Student: The target is a Peptidase M1 leukotriene A4 hydrolase/aminopeptidase C-terminal domain-containing protein from Euteleostomi.

Target sequence: MQNYVTFHGCGKIVPDQLVLLLDLLLEEKTFCAKTLQCLKKTYTLQEQDAEVRHRWCELVIKHKYTPSYKDVETFLLQDQAMGVYLYGELMVNEDARQQELAHRCFAAVRDQMDVSCVKVVGEMLF

Starting minibinder: MSEEEKERLREKILKIMEILKELYPEIRENEPEYLRKYGGSSESLTLSQFFSIMVKDPDIKKKLEERMAGVK

Structure prediction before any mutation:
Amino acid sequence: MQNYVTFHGCGKIVPDQLVLLLDLLLEEKTFCAKTLQCLKKTYTLQEQDAEVRHRWCELVIKHKYTPSYKDVETFLLQDQAMGVYLYGELMVNEDARQQELAHRCFAAVRDQMDVSCVKVVGEMLF
Amino acid sequence: MSEEEKERLREKILKIMEILKELYPEIRENEPEYLRKYGGSSESLTLSQFFSIMVKDPDIKKKLEERMAGVK
């Protein structure tokens, strides 16, 4: 498997290309669970930088992909300022499980958040 | 919670999400300046840095607070 290391970039996606790919995929109305599973495994989306992980979380929320709700939770617990928009998405997707996830994550991290973030998220949850 | 109360909350959330969406491209359009101030050696701003700017940068923070006041 030596050629894995010698890619000239054409066989290995860089973060900016992955962001562009995920932005395009977010425009799709539906995805099957198997496609989302394959996408996550192919690009190890949960291990990427925050720009990629945020978009992965948006796909997970949009398509109610319950196997990866843990990735959303991890993002909200680790990237508290950058999670503010995701709280809105969790609350408006008409899914009680997503709303419960938002409330649980906010309760866990609110004492560590900047006061401006707490105020914004609080307005979305209460 | 009544259906009217649920709809009012949903509308409030959508307004807040729109405010956040409007500030994101403002920061992105001036990315070289914000990279110089907050980005260290990064080639582009991370999402962590974008939202940190919303609470750390005096001009962006003021815009966020002003627009949030209009939601109430």

All structures and binding effects here are computed predictions, not measurements.

What does I16->V/L20->T do to the binder?

Tutor: It is expected to reduce affinity. In the binder's first helix, I16 rests against target E123 and M124, and L20 against target Y85. Both replacements are smaller, and threonine is polar, so they may cover this surface less well. No reliable pose emerges to check that, and the starting design remains the current lead.

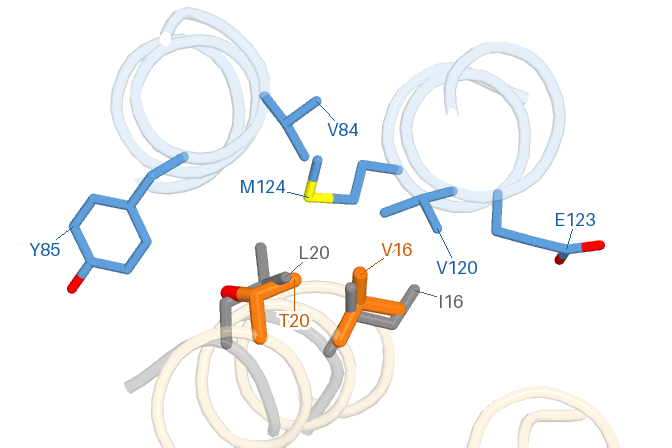
I16->V/L20->T near target Y85, E123 and M124, with old side chains gray, new ones orange and target residues blue. Only one of the repeated predictions is pictured each time, with dashes for its possible hydrogen bonds; only those that persist from model to model count as bonds in the text.

Student: What about L9->F/Q49->E?

Tutor: This design comes out ahead in the prediction and becomes the current lead. L9, in the first helix, only grazes the target, whereas phenylalanine packs against target M124, L125 and F126. Binder K12 loses its hydrogen bond to the target F126 backbone. Position 49, in the second helix, makes no lasting contact either way, so the larger ring on a hydrophobic patch is the likelier cause, though neither mutation is tested alone.

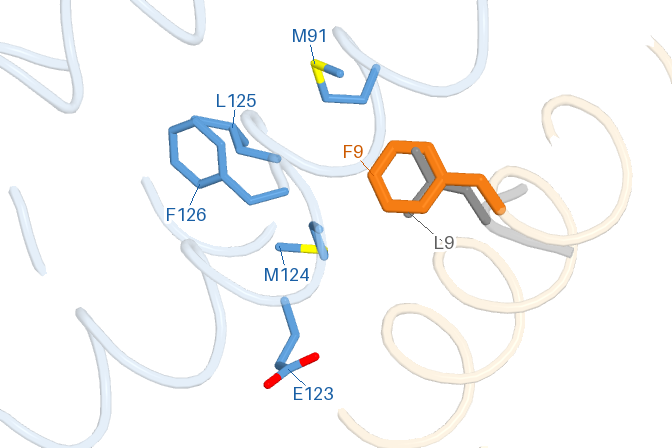
L9->F beside target M124, L125 and F126.

Student: And R10->F/I16->K on top of that?

Tutor: The predicted effect is negative, so neither is kept. R10 normally lies against target V92 and hydrogen-bonds to its backbone, which a phenylalanine side chain cannot do. Lysine also puts a charge where I16 meets target M124. The binder adopts a different pose, with F10 on target T35, and K16 touching target L24 and forming a salt bridge with E28.

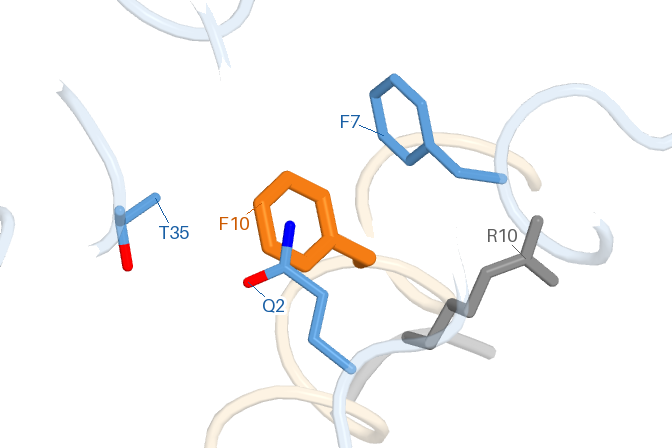
R10->F with target Q2, F7 and T35, the old binder laid onto the new pose.

Student: How does L47->F/K61->Q fare?

Tutor: It brings a large predicted gain and becomes the current lead. In the second helix, L47 contacts target E51, H54 and M82, with a backbone hydrogen bond to E51. F47 packs on target Y85 instead, while binder F51 leaves target M82 and gains V84. In the third helix, Q61 settles against target S116, which lysine only brushed. Better aromatic packing and the removal of a positive charge near target K119 could both contribute, even though binder E49 now sits near the like-charged target E51.

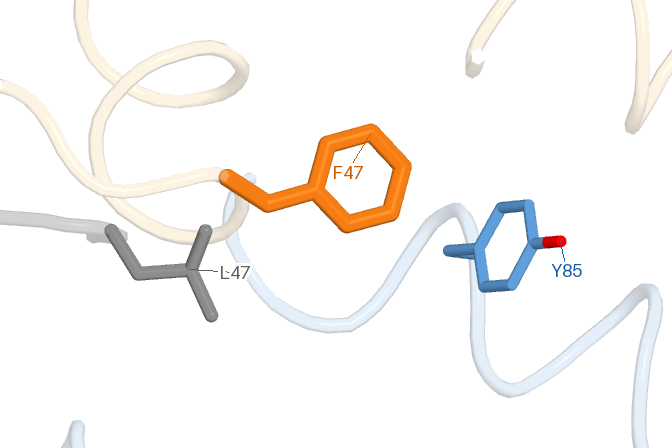
L47->F beside target Y85, the old binder laid onto the new pose.

Student: What happens with K21->D/K72->M?

Tutor: The calculation strongly disfavors it and finds no dependable pose. Binder K21 lies against target Y85, while K72, at the chain's end, has no stable contact. Aspartate is short and oppositely charged, so it probably cannot replace lysine's long chain along that ring.

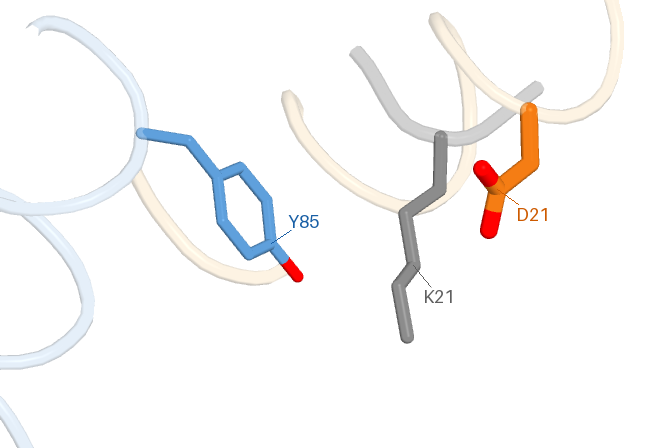
K21->D near target Y85, the variant laid onto the earlier design's pose.

Student: And I16->Y/K72->R?

Tutor: That comes out behind in the prediction. Y16 keeps isoleucine's contacts and adds target V120, and binder F47 gains target A50, E51 and H54. However, binder K12 stops packing on target E123, and binder T46 loses its hydrogen bond to target E51. With R72 making no steady contact, the bulky tyrosine may be nudging the binder out of position.

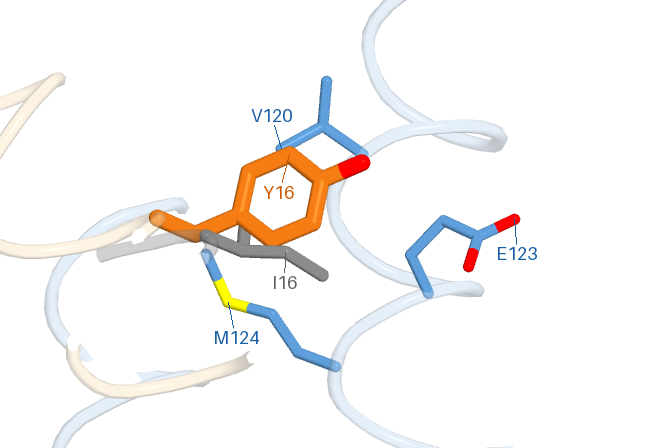
I16->Y beside target V120, E123 and M124.

Student: What does T46->I/S48->M give?

Tutor: A large predicted loss, with no convincing pose. T46, in the loop before the second helix, hydrogen-bonds to target E51, and isoleucine has no hydroxyl to offer. S48 sits against target M82, where methionine may be too long. Either could be responsible.

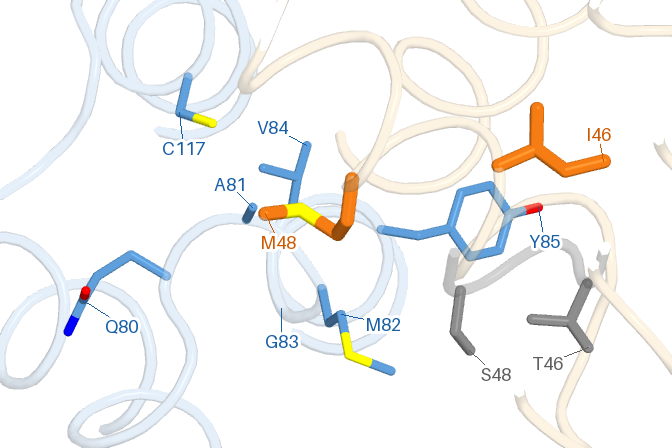
T46->I/S48->M near target A81, M82 and Y85, the variant laid onto the earlier design's pose.

Student: How about F9->Y/M17->F?

Tutor: It is expected to reduce affinity sharply. Y9 hydrogen-bonds to the backbone of target M124 and L125 and reaches M91, but stops packing on M124 and F126. In the middle of the first helix, F17 keeps methionine's contacts with target Y85, G88 and E89 but trades V92 for M124. Binder R10 and L14 also lose their packing on target V92, and K21 on Y85. The new contacts apparently fail to make up for this.

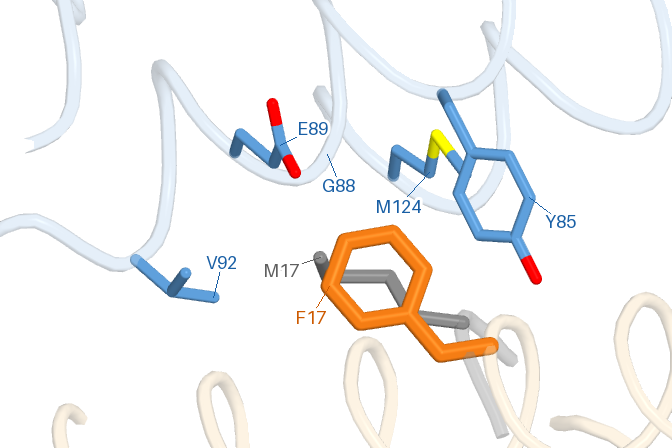
M17->F among target Y85, G88, E89, V92 and M124.

Student: What about L45->M/K72->R?

Tutor: The calculation favors it, and both mutations join the current lead. Both sit in binder loops and make no steady target contact before or after. Binder V55 loses its contact with target A81, but nothing at the interface explains the improvement.

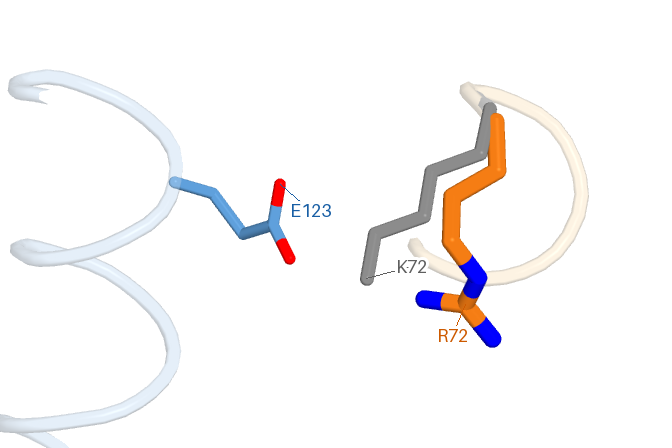
K72->R with target E123.

Student: And Y24->W/S52->E?

Tutor: The predicted effect is strongly negative, and the binder cannot be placed reliably. Y24, in the first helix, has no lasting target contact, while S52, in the second, just skims target A81 and M82. Glutamate may be too large and charged for that spot, or tryptophan may disturb the binder's own packing.

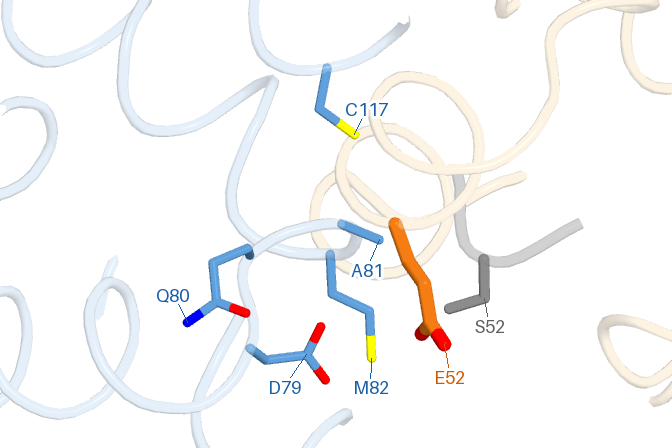
S52->E near target A81 and M82, the variant laid onto the earlier design's pose.

Student: What does E3->P/E66->K do?

Tutor: It falls far behind in the prediction, without a trustworthy pose. Neither binder position has a stable target contact, so the contacts offer no explanation. Proline could affect the start of the first helix, and the charge reversal could unsettle the third.

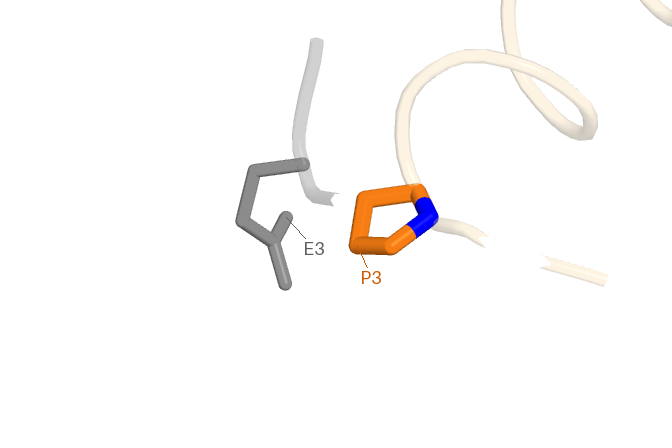
E3->P, the variant laid onto the earlier design's pose, with no target residue close enough to draw.

Student: And Y24->W/S44->P?

Tutor: A large loss is predicted, with the pose unresolved. Like Y24, S44 makes no steady contact with the target. Proline might constrain the loop leading to binder T46 and F47, but tryptophan is also a suspect.

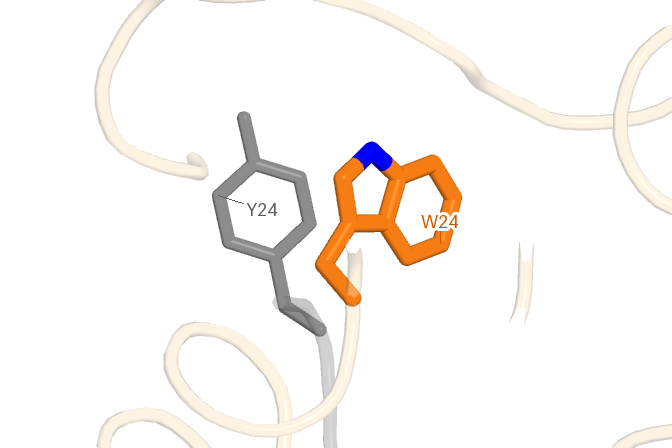
Y24->W, the variant laid onto the earlier design's pose, with no target residue near enough to show.

Student: What if it is Y24->W/K62->E?

Tutor: That is heavily disfavored by the calculation and yields no reliable pose. K62, in the third helix, has no lasting target contact either. Every design with W24 fares badly, which suggests a problem within the binder's fold, although it always comes with another mutation.

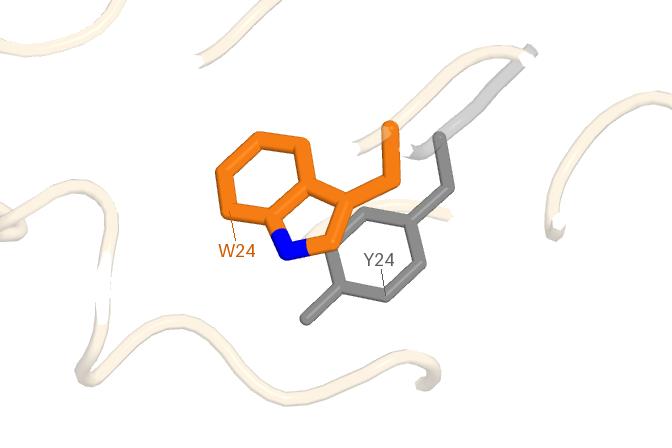
Y24->W, the variant laid onto the earlier design's pose, with no target residue in drawing range.

Student: How does P32->E/S52->E turn out?

Tutor: It is expected to reduce affinity greatly. Neither glutamate holds a target contact, and the pose shifts. Binder T46 loses its hydrogen bond to target E51, and F47 leaves target Y85. Both designs with E52 do poorly, which suggests that a small residue suits this spot, though losing P32 in the first helix may also matter.

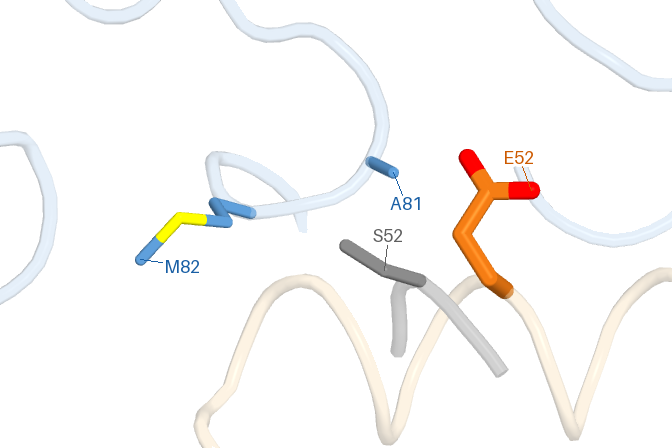
S52->E with target A81 and M82.

Student: What about L14->E/E65->Q?

Tutor: The prediction puts it far behind, with no credible pose. L14, in the first helix, packs against target V92, a poor partner for a carboxylate. E65, in the third, forms a salt bridge with target K119, which neutral glutamine cannot. Either change plausibly costs a useful contact.

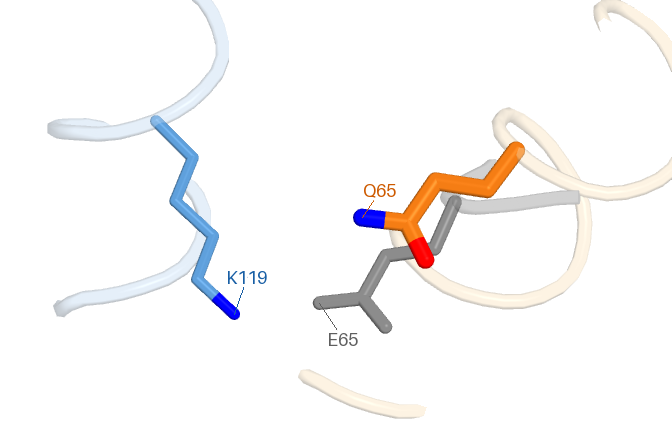
E65->Q near target K119, the variant laid onto the earlier design's pose.

Student: And F9->Y/F51->G?

Tutor: It produces a large predicted loss. Binder F51 packs on target A81, V84 and Y85, whereas glycine hardly reaches A81 and M82 and may loosen the second helix. Y9 again hydrogen-bonds to the target M124 and L125 backbone, but gives up phenylalanine's packing. The bond from binder T46 to target E51 goes too. Losing hydrophobic contact at both sites probably matters.

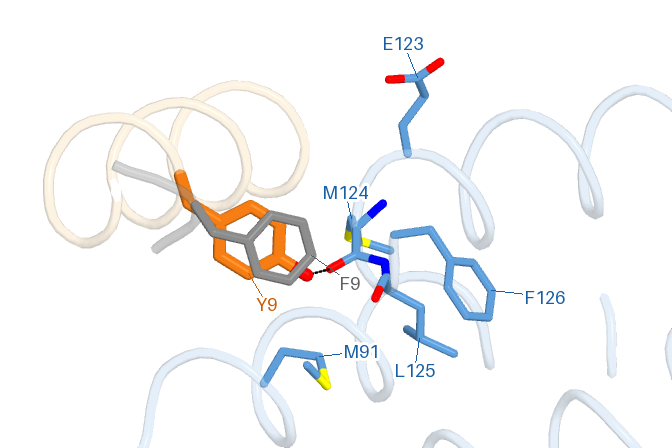
F9->Y beside target M124, L125 and F126.

Student: What happens with M17->I/Q61->H?

Tutor: The calculation disfavors it by a wide margin and settles on no clear pose. Binder M17 stretches across target Y85, G88, E89 and V92, a surface that a shorter, branched isoleucine may not follow. Histidine may also fit less well than Q61 against target S116.

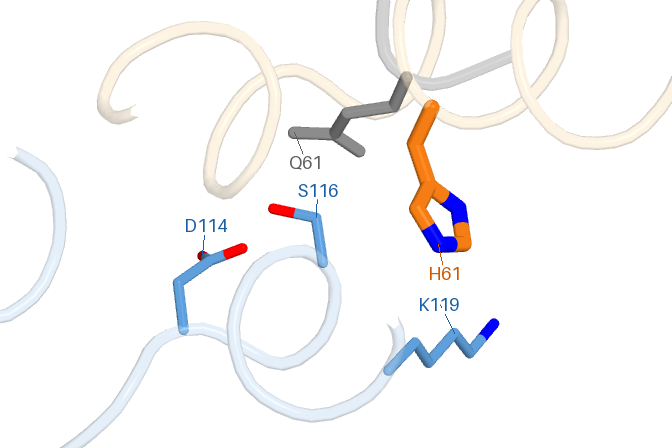
Q61->H near target D114, S116 and K119, the variant laid onto the earlier design's pose.

Student: And S52->P/M68->F?

Tutor: The predicted effect is markedly negative, with no dependable pose. Proline at 52 probably distorts the second helix next to F51. In the third helix, flexible M68 rests on target E123, where a rigid ring may not fit.

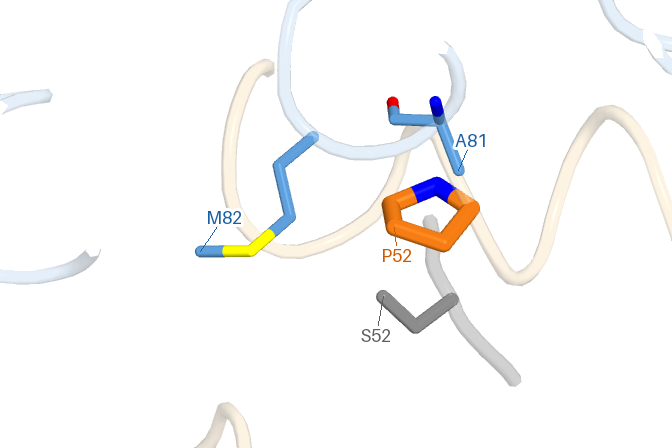
S52->P near target A81 and M82, the variant laid onto the earlier design's pose.

Student: Which design is best overall?

Tutor: The one carrying L9->F/L45->M/L47->F/Q49->E/K61->Q/K72->R. It comes out far ahead of the start in the prediction, with a confidently modelled interface.

Its sequence is: MSEEEKERFREKILKIMEILKELYPEIRENEPEYLRKYGGSSESMTFSEFFSIMVKDPDIQKKLEERMAGVR

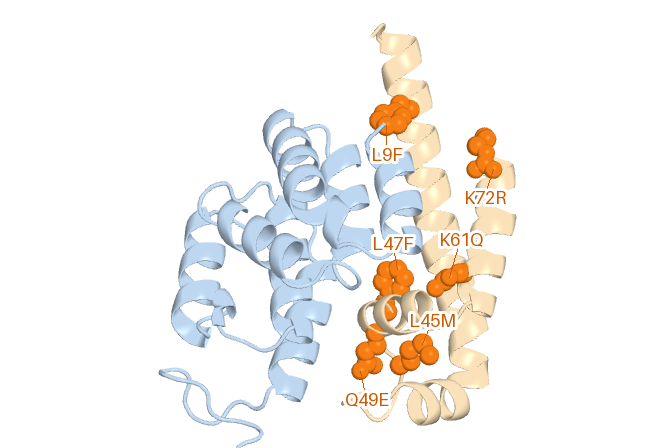
The whole final complex, with the target pale blue, the binder pale orange and side chains that differ from the start as orange spheres.

Student: So what does this target want from a binder?

Tutor: The predictions favor hydrophobic coverage of the target surface around Y85, V92 and M124, though paired mutations leave each position's share uncertain. The binder's first helix supplies phenylalanine at 9 for target M124 to F126, aliphatic residues at 13, 14, 16 and 20, and flexible methionine at 17. The second supplies aromatic rings at 47 and 51 against target Y85, with small serines at 48 and 52.

Around that core, the favored design pairs binder R10 with the target V92 backbone, K12 with target E123, K21 with target Y85, T46 with target E51, Q61 with target S116 and E65 with target K119.

The calculations argue against shrinking or charging the hydrophobic contacts, tyrosine at 9 or 16, tryptophan at 24, and glutamate or proline at 52. They also suggest that extra hydrogen bonds need not compensate for lost packing.